Designing a minibinder for an OmpR/PhoB-type domain protein

The target is an OmpR/PhoB-type domain-containing protein from Chloroflexota.

Target sequence: MTDSIQTFYTKDNYLNSLSQSGINYSIIATNLDIEKINTDNSPQIYLIDCENLGDDYINQALDKCNVLKIPTLLLVTKPESYLNDMNFGDFIIMPPTNFELLARVKKLISKSDTSADPNLINIRGLSINKSTYEVTVYNQRIPLRFKEYEMLLLMATNIGKVYSREDLLSQIWGYDYFGGIRTVDVHIRRLRSKIEDGENIFIETVWNVGYRFKN

Starting binder: NSEEEEELEEEENRIPALIVEAGQRIAANGGRRVTVTVQLRGKEPRTYSLTESQLGPLLRLLLYQARQ

In silico complex, binder last:
């Protein structure tokens, strides 16, 4: 009874990373949860635990969430025909890693998916080509390490958003990275030395808070 | 068997190319939905109406279904 190994991989383990990230979410796992949609404060995302829901109830939940324009993430044990309708935001085949769950949730709640985003970002002489991973400053190619590129891209696609060191660490290196938060500072310093000059500053330090990309 | 392995490998390589092509068509259509028909080996064809945000989930779904 108490020796079930599956209890170590419960929903509580998955949800801790979401709660620690400050994400406001709700889970739909029963028919009663469907009735509560839109009766309380609206979450940023609904997680739909499909294990024991029938197709009709899954569709009812999706219909309600889509009317509210709140993104949905399906937690499925076995992908079935209902996924072919593509009327959900994303899905995860259970059991997820905490990294996969957090990454998919963050992508779904981001509004950048709805923008007409070309593969090319241009800001004050900085050019980022998402297709080729090429970065140039005033048309001069700037070789970046992969983590420097990932950090630049994240910040440049979210101009003005302040990222704490913990945010950058978790989003670029992952939540189970064993290094310290000073890794972020080192990478910021390296990135600045490669893309900035005295007159053209892209990355701003917000003292005692973190870093942001300045327009 | 090596023939079955070759057929699965060909299908798994074809699926990402279909998704890339759909993405290119969405970009050419001003970011609006495009219609794509996909037929996996041994399955009925299915038509999808796709936005850019659905390309990733569809790729994963198709790769999973192709392996079944």
């Amino acid at each position: 009874m108490t020796d079930s190994i599956q209890t170590f991989y419960t929903k509580d383990n998955y949800l801790n990373s979401l709660s620690q990230s400050g994400i406001n979410y709700s889970i739909i796992a029963t028919n009663l949860d469907i009735e509560k949609i839109n009766t309380d404060n609206s979450p940023q995302i609904y997680l739909i635990d499909c294990e024991n829901l029938g197709d009709d109830y899954i569709n009812q939940a999706l219909d309600k969430c889509n009317v509210l324009k709140i993104p949905t993430l399906l937690l499925v044990t076995k992908p079935e025909s209902y996924l072919n309708d593509m009327n959900f935001g994303d899905f995860i085949i259970m059991p997820p890693t905490n990294f996969e769950l957090l990454a998919r949730v963050k992508k779904l709640i981001s509004k950048s998916d709805t923008s007409a985003d070309p593969n090319l970002i241009n800001i004050r002489g900085l050019s980022i080509n998402k297709s080729t991973y090429e970065v140039t400053v005033y048309n001069q190619r700037i070789p970046l390490r992969f983590k420097e590129y990932e950090m630049l891209l994240l910040m440049a696609t979210n101009i003005g958003k302040v990222y704490s060191r913990e945010d950058l660490l978790s989003q670029i290196w992952g939540y189970d990275y064993f290094g310290g938060i000073r890794t972020v500072d080192v990478h910021i310093r390296r990135l600045r030395s490669k893309i900035e000059d005295g007159e053209n500053i892209f990355i701003e330090t917000v003292w005692n808070v973190g870093y942001r990309f300045k327009n | 068997n090596s023939e079955e392995e070759e057929e699965l490998e060909e299908e798994e390589n074809r699926i990402p190319a279909l998704i890339v092509e759909a993405g290119q068509r969405i970009a050419a259509n001003g970011g609006r939905r495009v219609t794509v028909t996909v037929q996996l080996r041994g399955k009925e064809p299915r038509t999808y109406s796709l936005t850019e945000s659905q390309l990733g989930p569809l790729l994963r779904l198709l790769l999973y279904q192709a392996r079944q």

All structures and outcomes here are computed predictions, with no experimental check.

What happens when the binder takes the mutations Q24R, G56P and P57N? The combination is predicted to weaken binding greatly. Binder P57, in helix 2, originally rests against the target's D90, while Q24 and G56 have no steady partners. The variant cannot be placed reliably, so contacts do not explain the loss. The starting design remains the current lead.

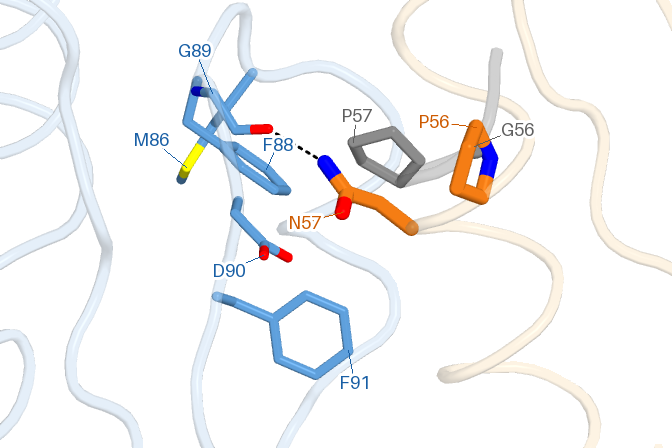
Binder mutations P57N and G56P near target M86 and F88 through F91, with old side chains gray, new ones orange and target residues blue. The close-ups each come from a single predicted structure, whose polar contacts are dashed; the text follows the consensus of the predictions, so the two can differ.

How does P57N fare alongside P16L and E44P? This round is predicted to strengthen binding greatly. In helix 1, where proline had no steady contact, L16 meets the target's Y133, F146 and Y149, an aromatic patch suited to a hydrophobic side chain. N57 hydrogen bonds to the backbone of target F88 and G89, while P44, in a loop, stays clear. The binder shifts, giving up several contacts with target N84 as helix 1 gains W173, R145 and F146. No single mutation can be credited, and all three enter the current lead.

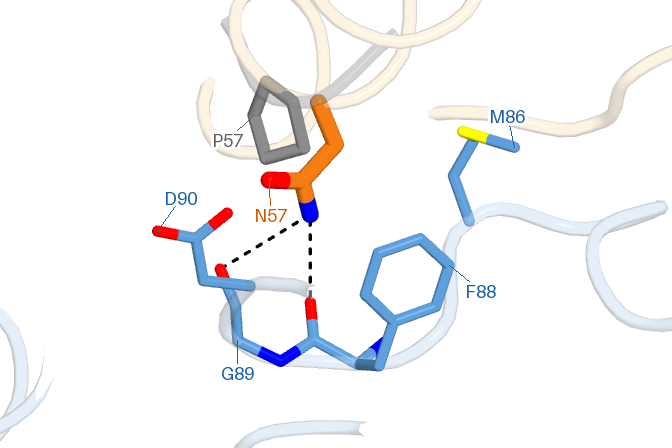
P57N near target M86, F88, G89 and D90, with the two binders superimposed.

What about E9D, S49N and E52V? Together they are predicted to weaken binding. Binder E9 loses its hydrogen bond to target W173, perhaps because aspartate is too short. In strand 2, S49 had a backbone hydrogen bond with target N84, which N49 only grazes. V52 keeps target S131 but loses T132.

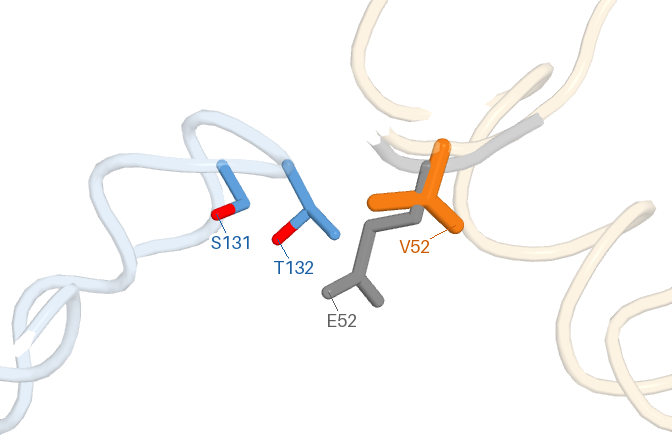
E52V beside target S131 and T132.

Where do E12K, E52L and R60S take the design? They are predicted to weaken binding sharply. Binder R60, in helix 2, forms salt bridges with target D90 and E100 and hydrogen bonds to the F91 backbone. Serine loses these, though it gains a hydrogen bond to target R104. K12 turns a salt bridge with target K147 into a meeting of like charges, and L52 hardly reaches the target. The lost charge pairs probably matter.

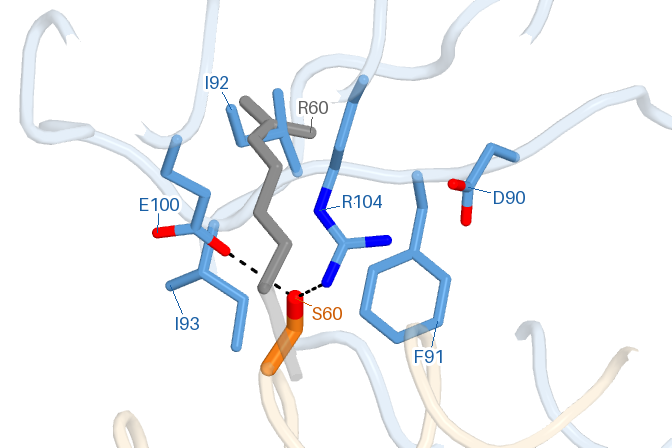
R60S among target D90, F91, I93, E100 and R104.

What follows from Q54N, G56P and L59M, all in helix 2? The trio is predicted to strengthen binding. N54 preserves glutamine's hydrogen bond to the target's M86 backbone, P56 settles against target S131, and flexible M59 adds target F146 to leucine's contact with Y133. This extra packing may outweigh the loss of binder L16's contact with Y149 and N57's bond to F88. All three join the current lead, so G56P, like P57N, was not enough to doom the first round.

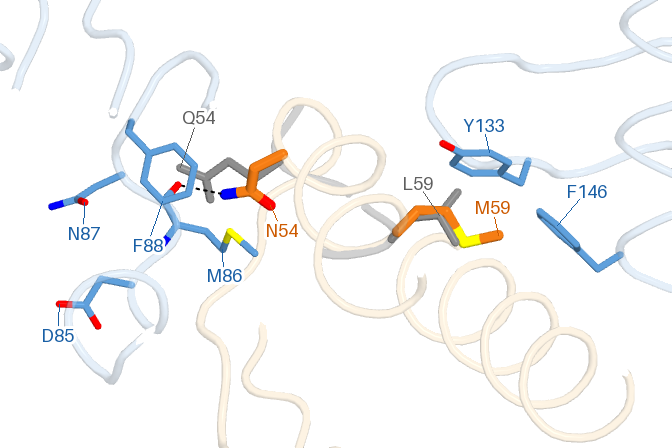
Q54N and L59M with target M86, Y133 and F146.

How does the current lead respond to N13D, S49V and P56I? The set is predicted to weaken binding. D13 gains a salt bridge with target R145, but binder E10 loses its own, suggesting an exchange with little net gain. V49 keeps the backbone bond to target N84 but lets go of D85, as does binder R33. I56 still touches target S131.

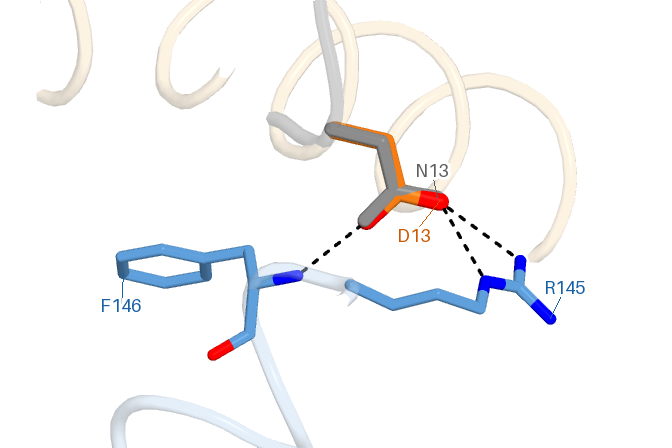
N13D beside target R145 and F146.

Suppose the mutations are T47S, L55Y and N57M instead? These are predicted to weaken binding severely. In the current lead, T47 skims target N84, L55 lies against T132, and N57 bonds to the G89 backbone. Methionine's side chain cannot make that bond, but without a dependable model of the complex the cause stays uncertain.

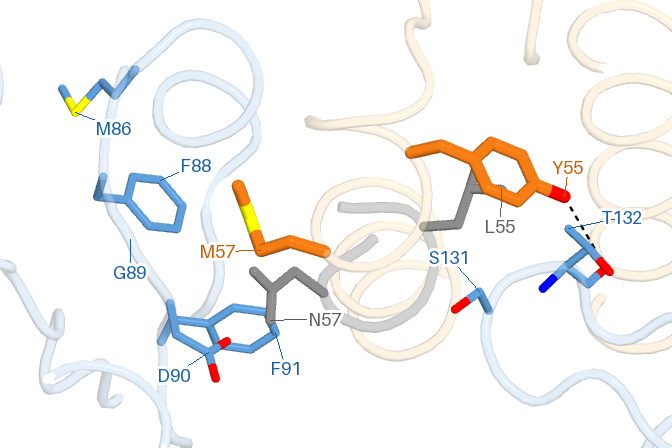
N57M and L55Y near target F88, G89, F91 and T132.

What do L50V, R60D and Q65E do? They are predicted to weaken binding greatly. Binder L50 and Q65 were marginal contacts, whereas R60 paired with target D90, which aspartate would be expected to repel. The binder moves, and none of the new residues finds a steady partner.

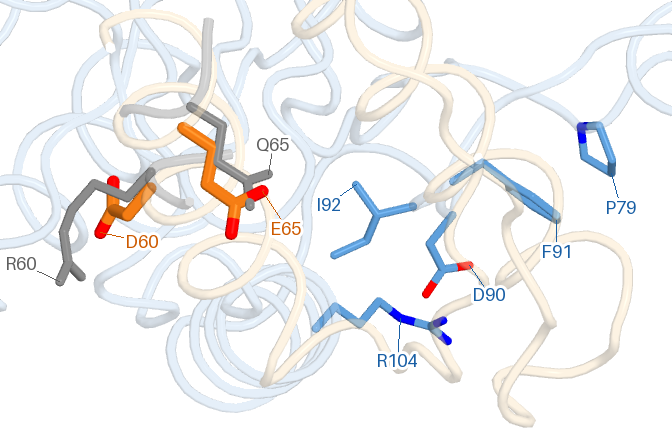
R60D and Q65E near target P79, D90, F91 and R104.

And N54F, R60V and Y64V? This combination is predicted to weaken binding. Binder N54 had bonded to target M86, R60 to D90 and F91, and Y64 had covered P79 and I93. The binder repositions with all three replacements out of steady contact, plausibly because they supply neither the polar groups nor the reach at 60 and 64.

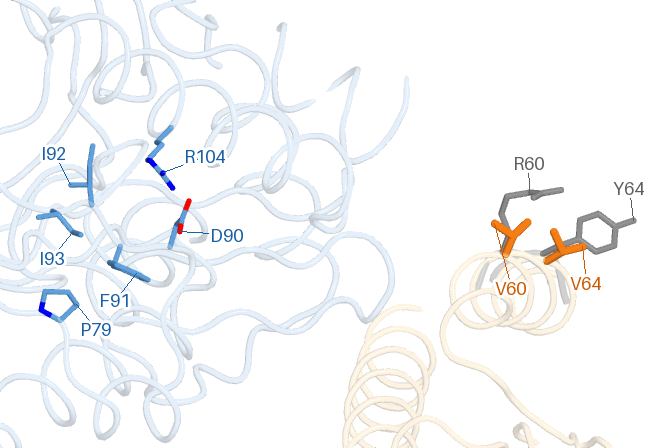
R60V and Y64V near target P79, D90, F91 and I93.

What comes of L16R, N57Y and R67E? The result is predicted to weaken binding substantially. R67E could relieve repulsion from target K147, but L16R puts a charge where leucine met target Y133 and F146, and N57Y replaces a small backbone-binding amide with a ring. No trustworthy arrangement emerges, so these explanations are tentative.

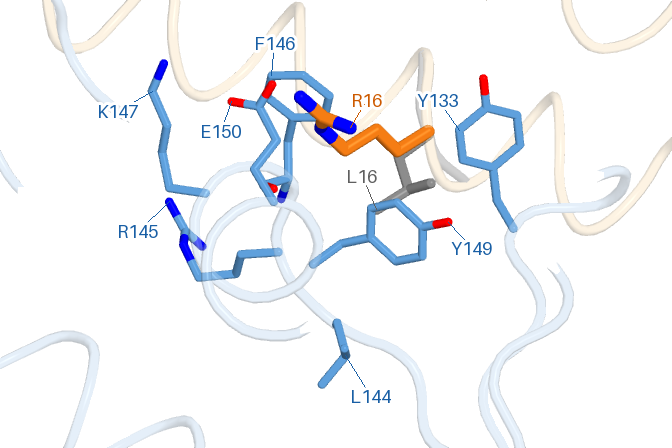
L16R near target Y133, F146 and Y149, with the two binders superimposed.

How do L55A, N57S and Y64F compare with the current lead? They are predicted to weaken binding by a wide margin. F64 retains tyrosine's contacts with target P79 and I93. S57 still bonds to target G89 and adds D90, but no longer lies against F88 and F91, while A55 loses T132. The binder's backbone pairing with target N84 also goes. Smaller side chains may leave the interface too loosely filled.

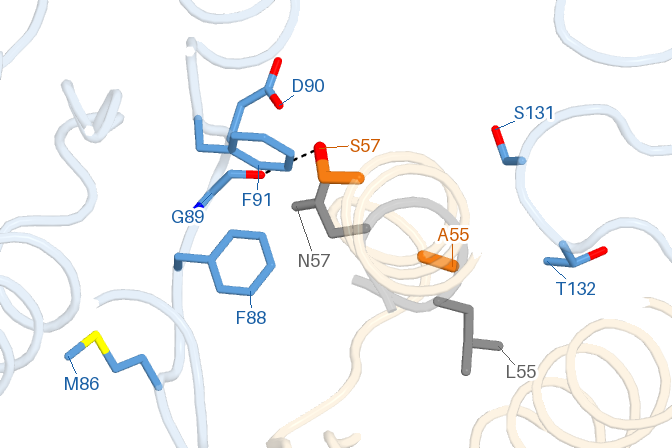
N57S and L55A near target G89, D90, F91 and T132.

What if N13L, I19V and Y64V are combined? That is predicted to weaken binding drastically. Leucine lacks the amide with which binder N13 can bond to the target's F146 backbone. The valines shrink side chains that touched target Y133 (from I19) and P79 and I93 (from Y64). The modelled placement is too uncertain to say which matters.

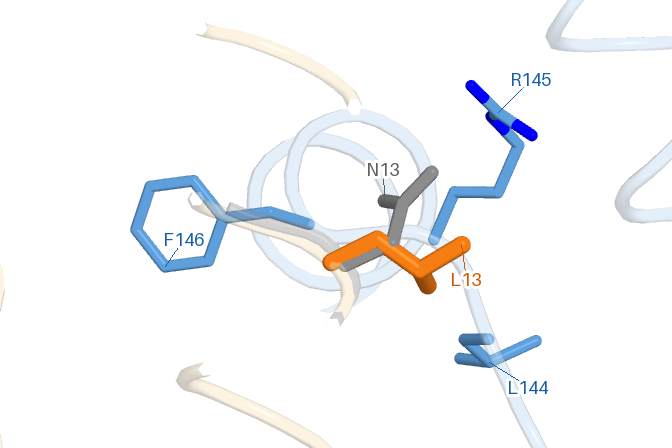
N13L beside target L144, R145 and F146.

What is the effect of E9K, L58R and R60H? These are predicted to weaken binding heavily. They replace the binder's hydrogen bond acceptor for target W173, its hydrophobic contact with M86 and its long, charged partner for D90. Each could be costly, though the variant has no reliable position to inspect.

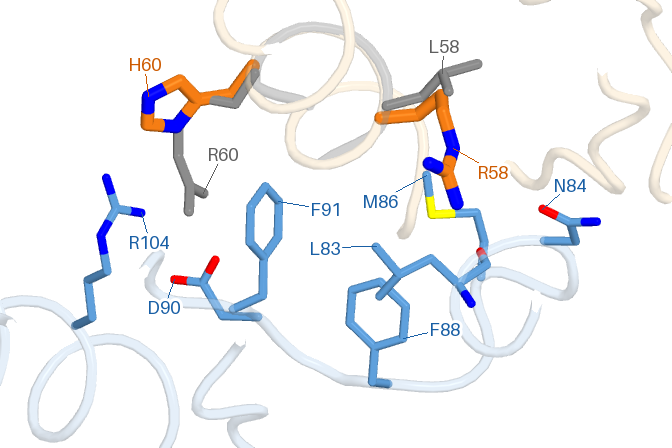
R60H and L58R near target M86, D90 and F91, with the two binders superimposed.

How about E12L, Q24N and L58Y? The round is predicted to weaken binding greatly. L12 keeps target F146 but forfeits the K147 salt bridge, and shorter N24 loses the hydrogen bond to target E134. Y58 leaves target M86 and bonds to the L83 and D85 backbone. The binder shifts and helix 1 loses several contacts, so the new bonds apparently do not compensate.

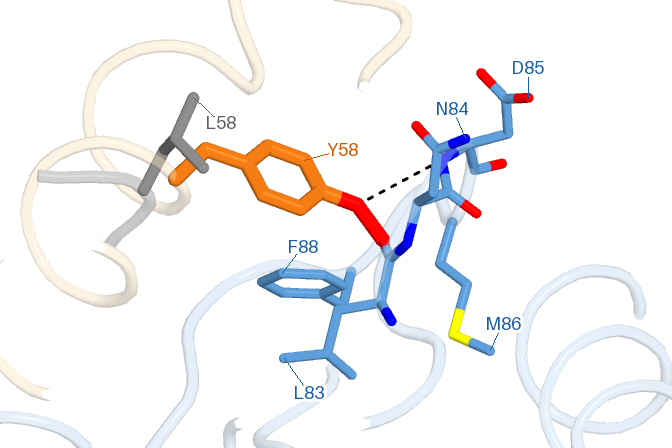
L58Y near target L83, N84, D85 and M86.

What do R33L, R60K and Y64G bring? They are predicted to weaken binding markedly. Binder R33, in a loop, loses its bond to the target's D85 backbone. K60 keeps a positive charge yet has no steady contact, and G64 has no side chain to cover target P79 and I93. The binder shifts, and strand 2 comes away from target N84.

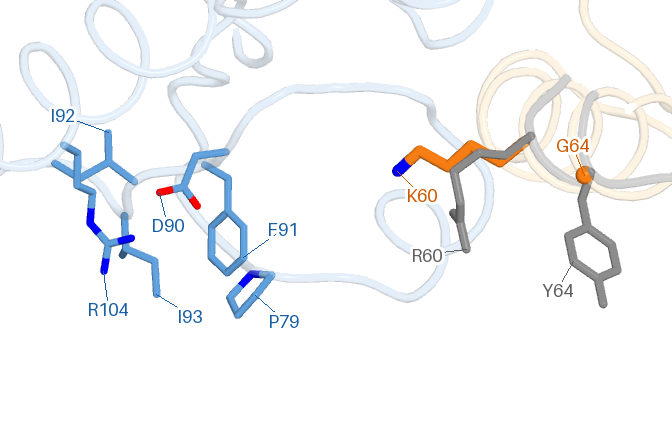
R60K and Y64G near target P79, D90, F91 and I93.

How does the design handle E9N, T47V and N57F? The set is predicted to weaken binding. F57 touches target L83, F88, D90 and F91, and V47 gains a backbone hydrogen bond with N84. However, the bonds to target G89 and W173 vanish, and binder Y48 leaves N84 and M86. Broader packing at 57 seems not to offset these losses.

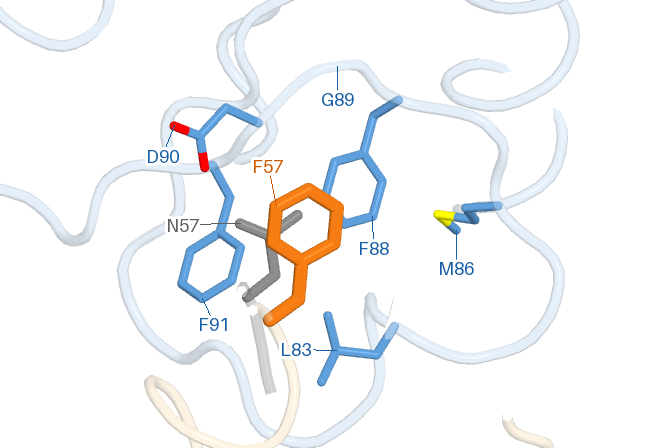
N57F among target L83, F88, G89, D90 and F91.

What results from E12R, Q24R and R60K? They are predicted to weaken binding. Here K60 reproduces arginine's contacts, including the salt bridge with target D90. R24 pairs with target E134 but sits near positive R141, and R12 faces positive K147. These like charges, along with helix 1's lost contacts to target W173 and Y177, may explain the decline.

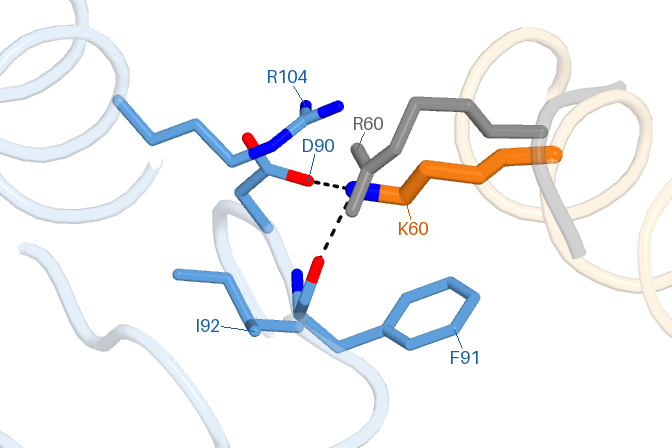
R60K beside target D90, F91 and R104.

The best design overall comes from the fifth round. It carries P16L, E44P, Q54N, G56P, P57N and L59M, has a confidently modelled interface, and is predicted to bind far more strongly than the start.

Final binder: NSEEEEELEEEENRILALIVEAGQRIAANGGRRVTVTVQLRGKPPRTYSLTESNLPNLMRLLLYQARQ

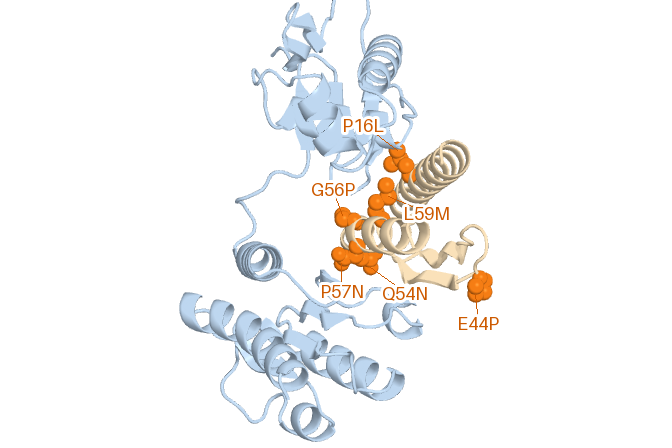
The final complex, with the target pale blue, the binder pale orange and side chains that differ from the start as orange spheres.

What does this target want? Since mutations came in groups, the preferences are inferences. The predictions favor hydrophobic side chains at binder positions 16, 19, 20 and 59 around the target's Y133 and F146, leucines at 58 and 61 against M86 and F91, and an aromatic ring at 64 over P79 and I93. They favor asparagines at binder 13, 54 and 57 to bond with the target's backbone, and strand 2 paired with its N84. Glutamates at binder 9, 10 and 12 suit target W173, R145 and K147, while a long positive side chain at 60, with arginine the best supported, suits D90. The predictions argue against positive charge at binder 12, charge at 16 or 58, shortening 9, 60 or 64, and replacing N57.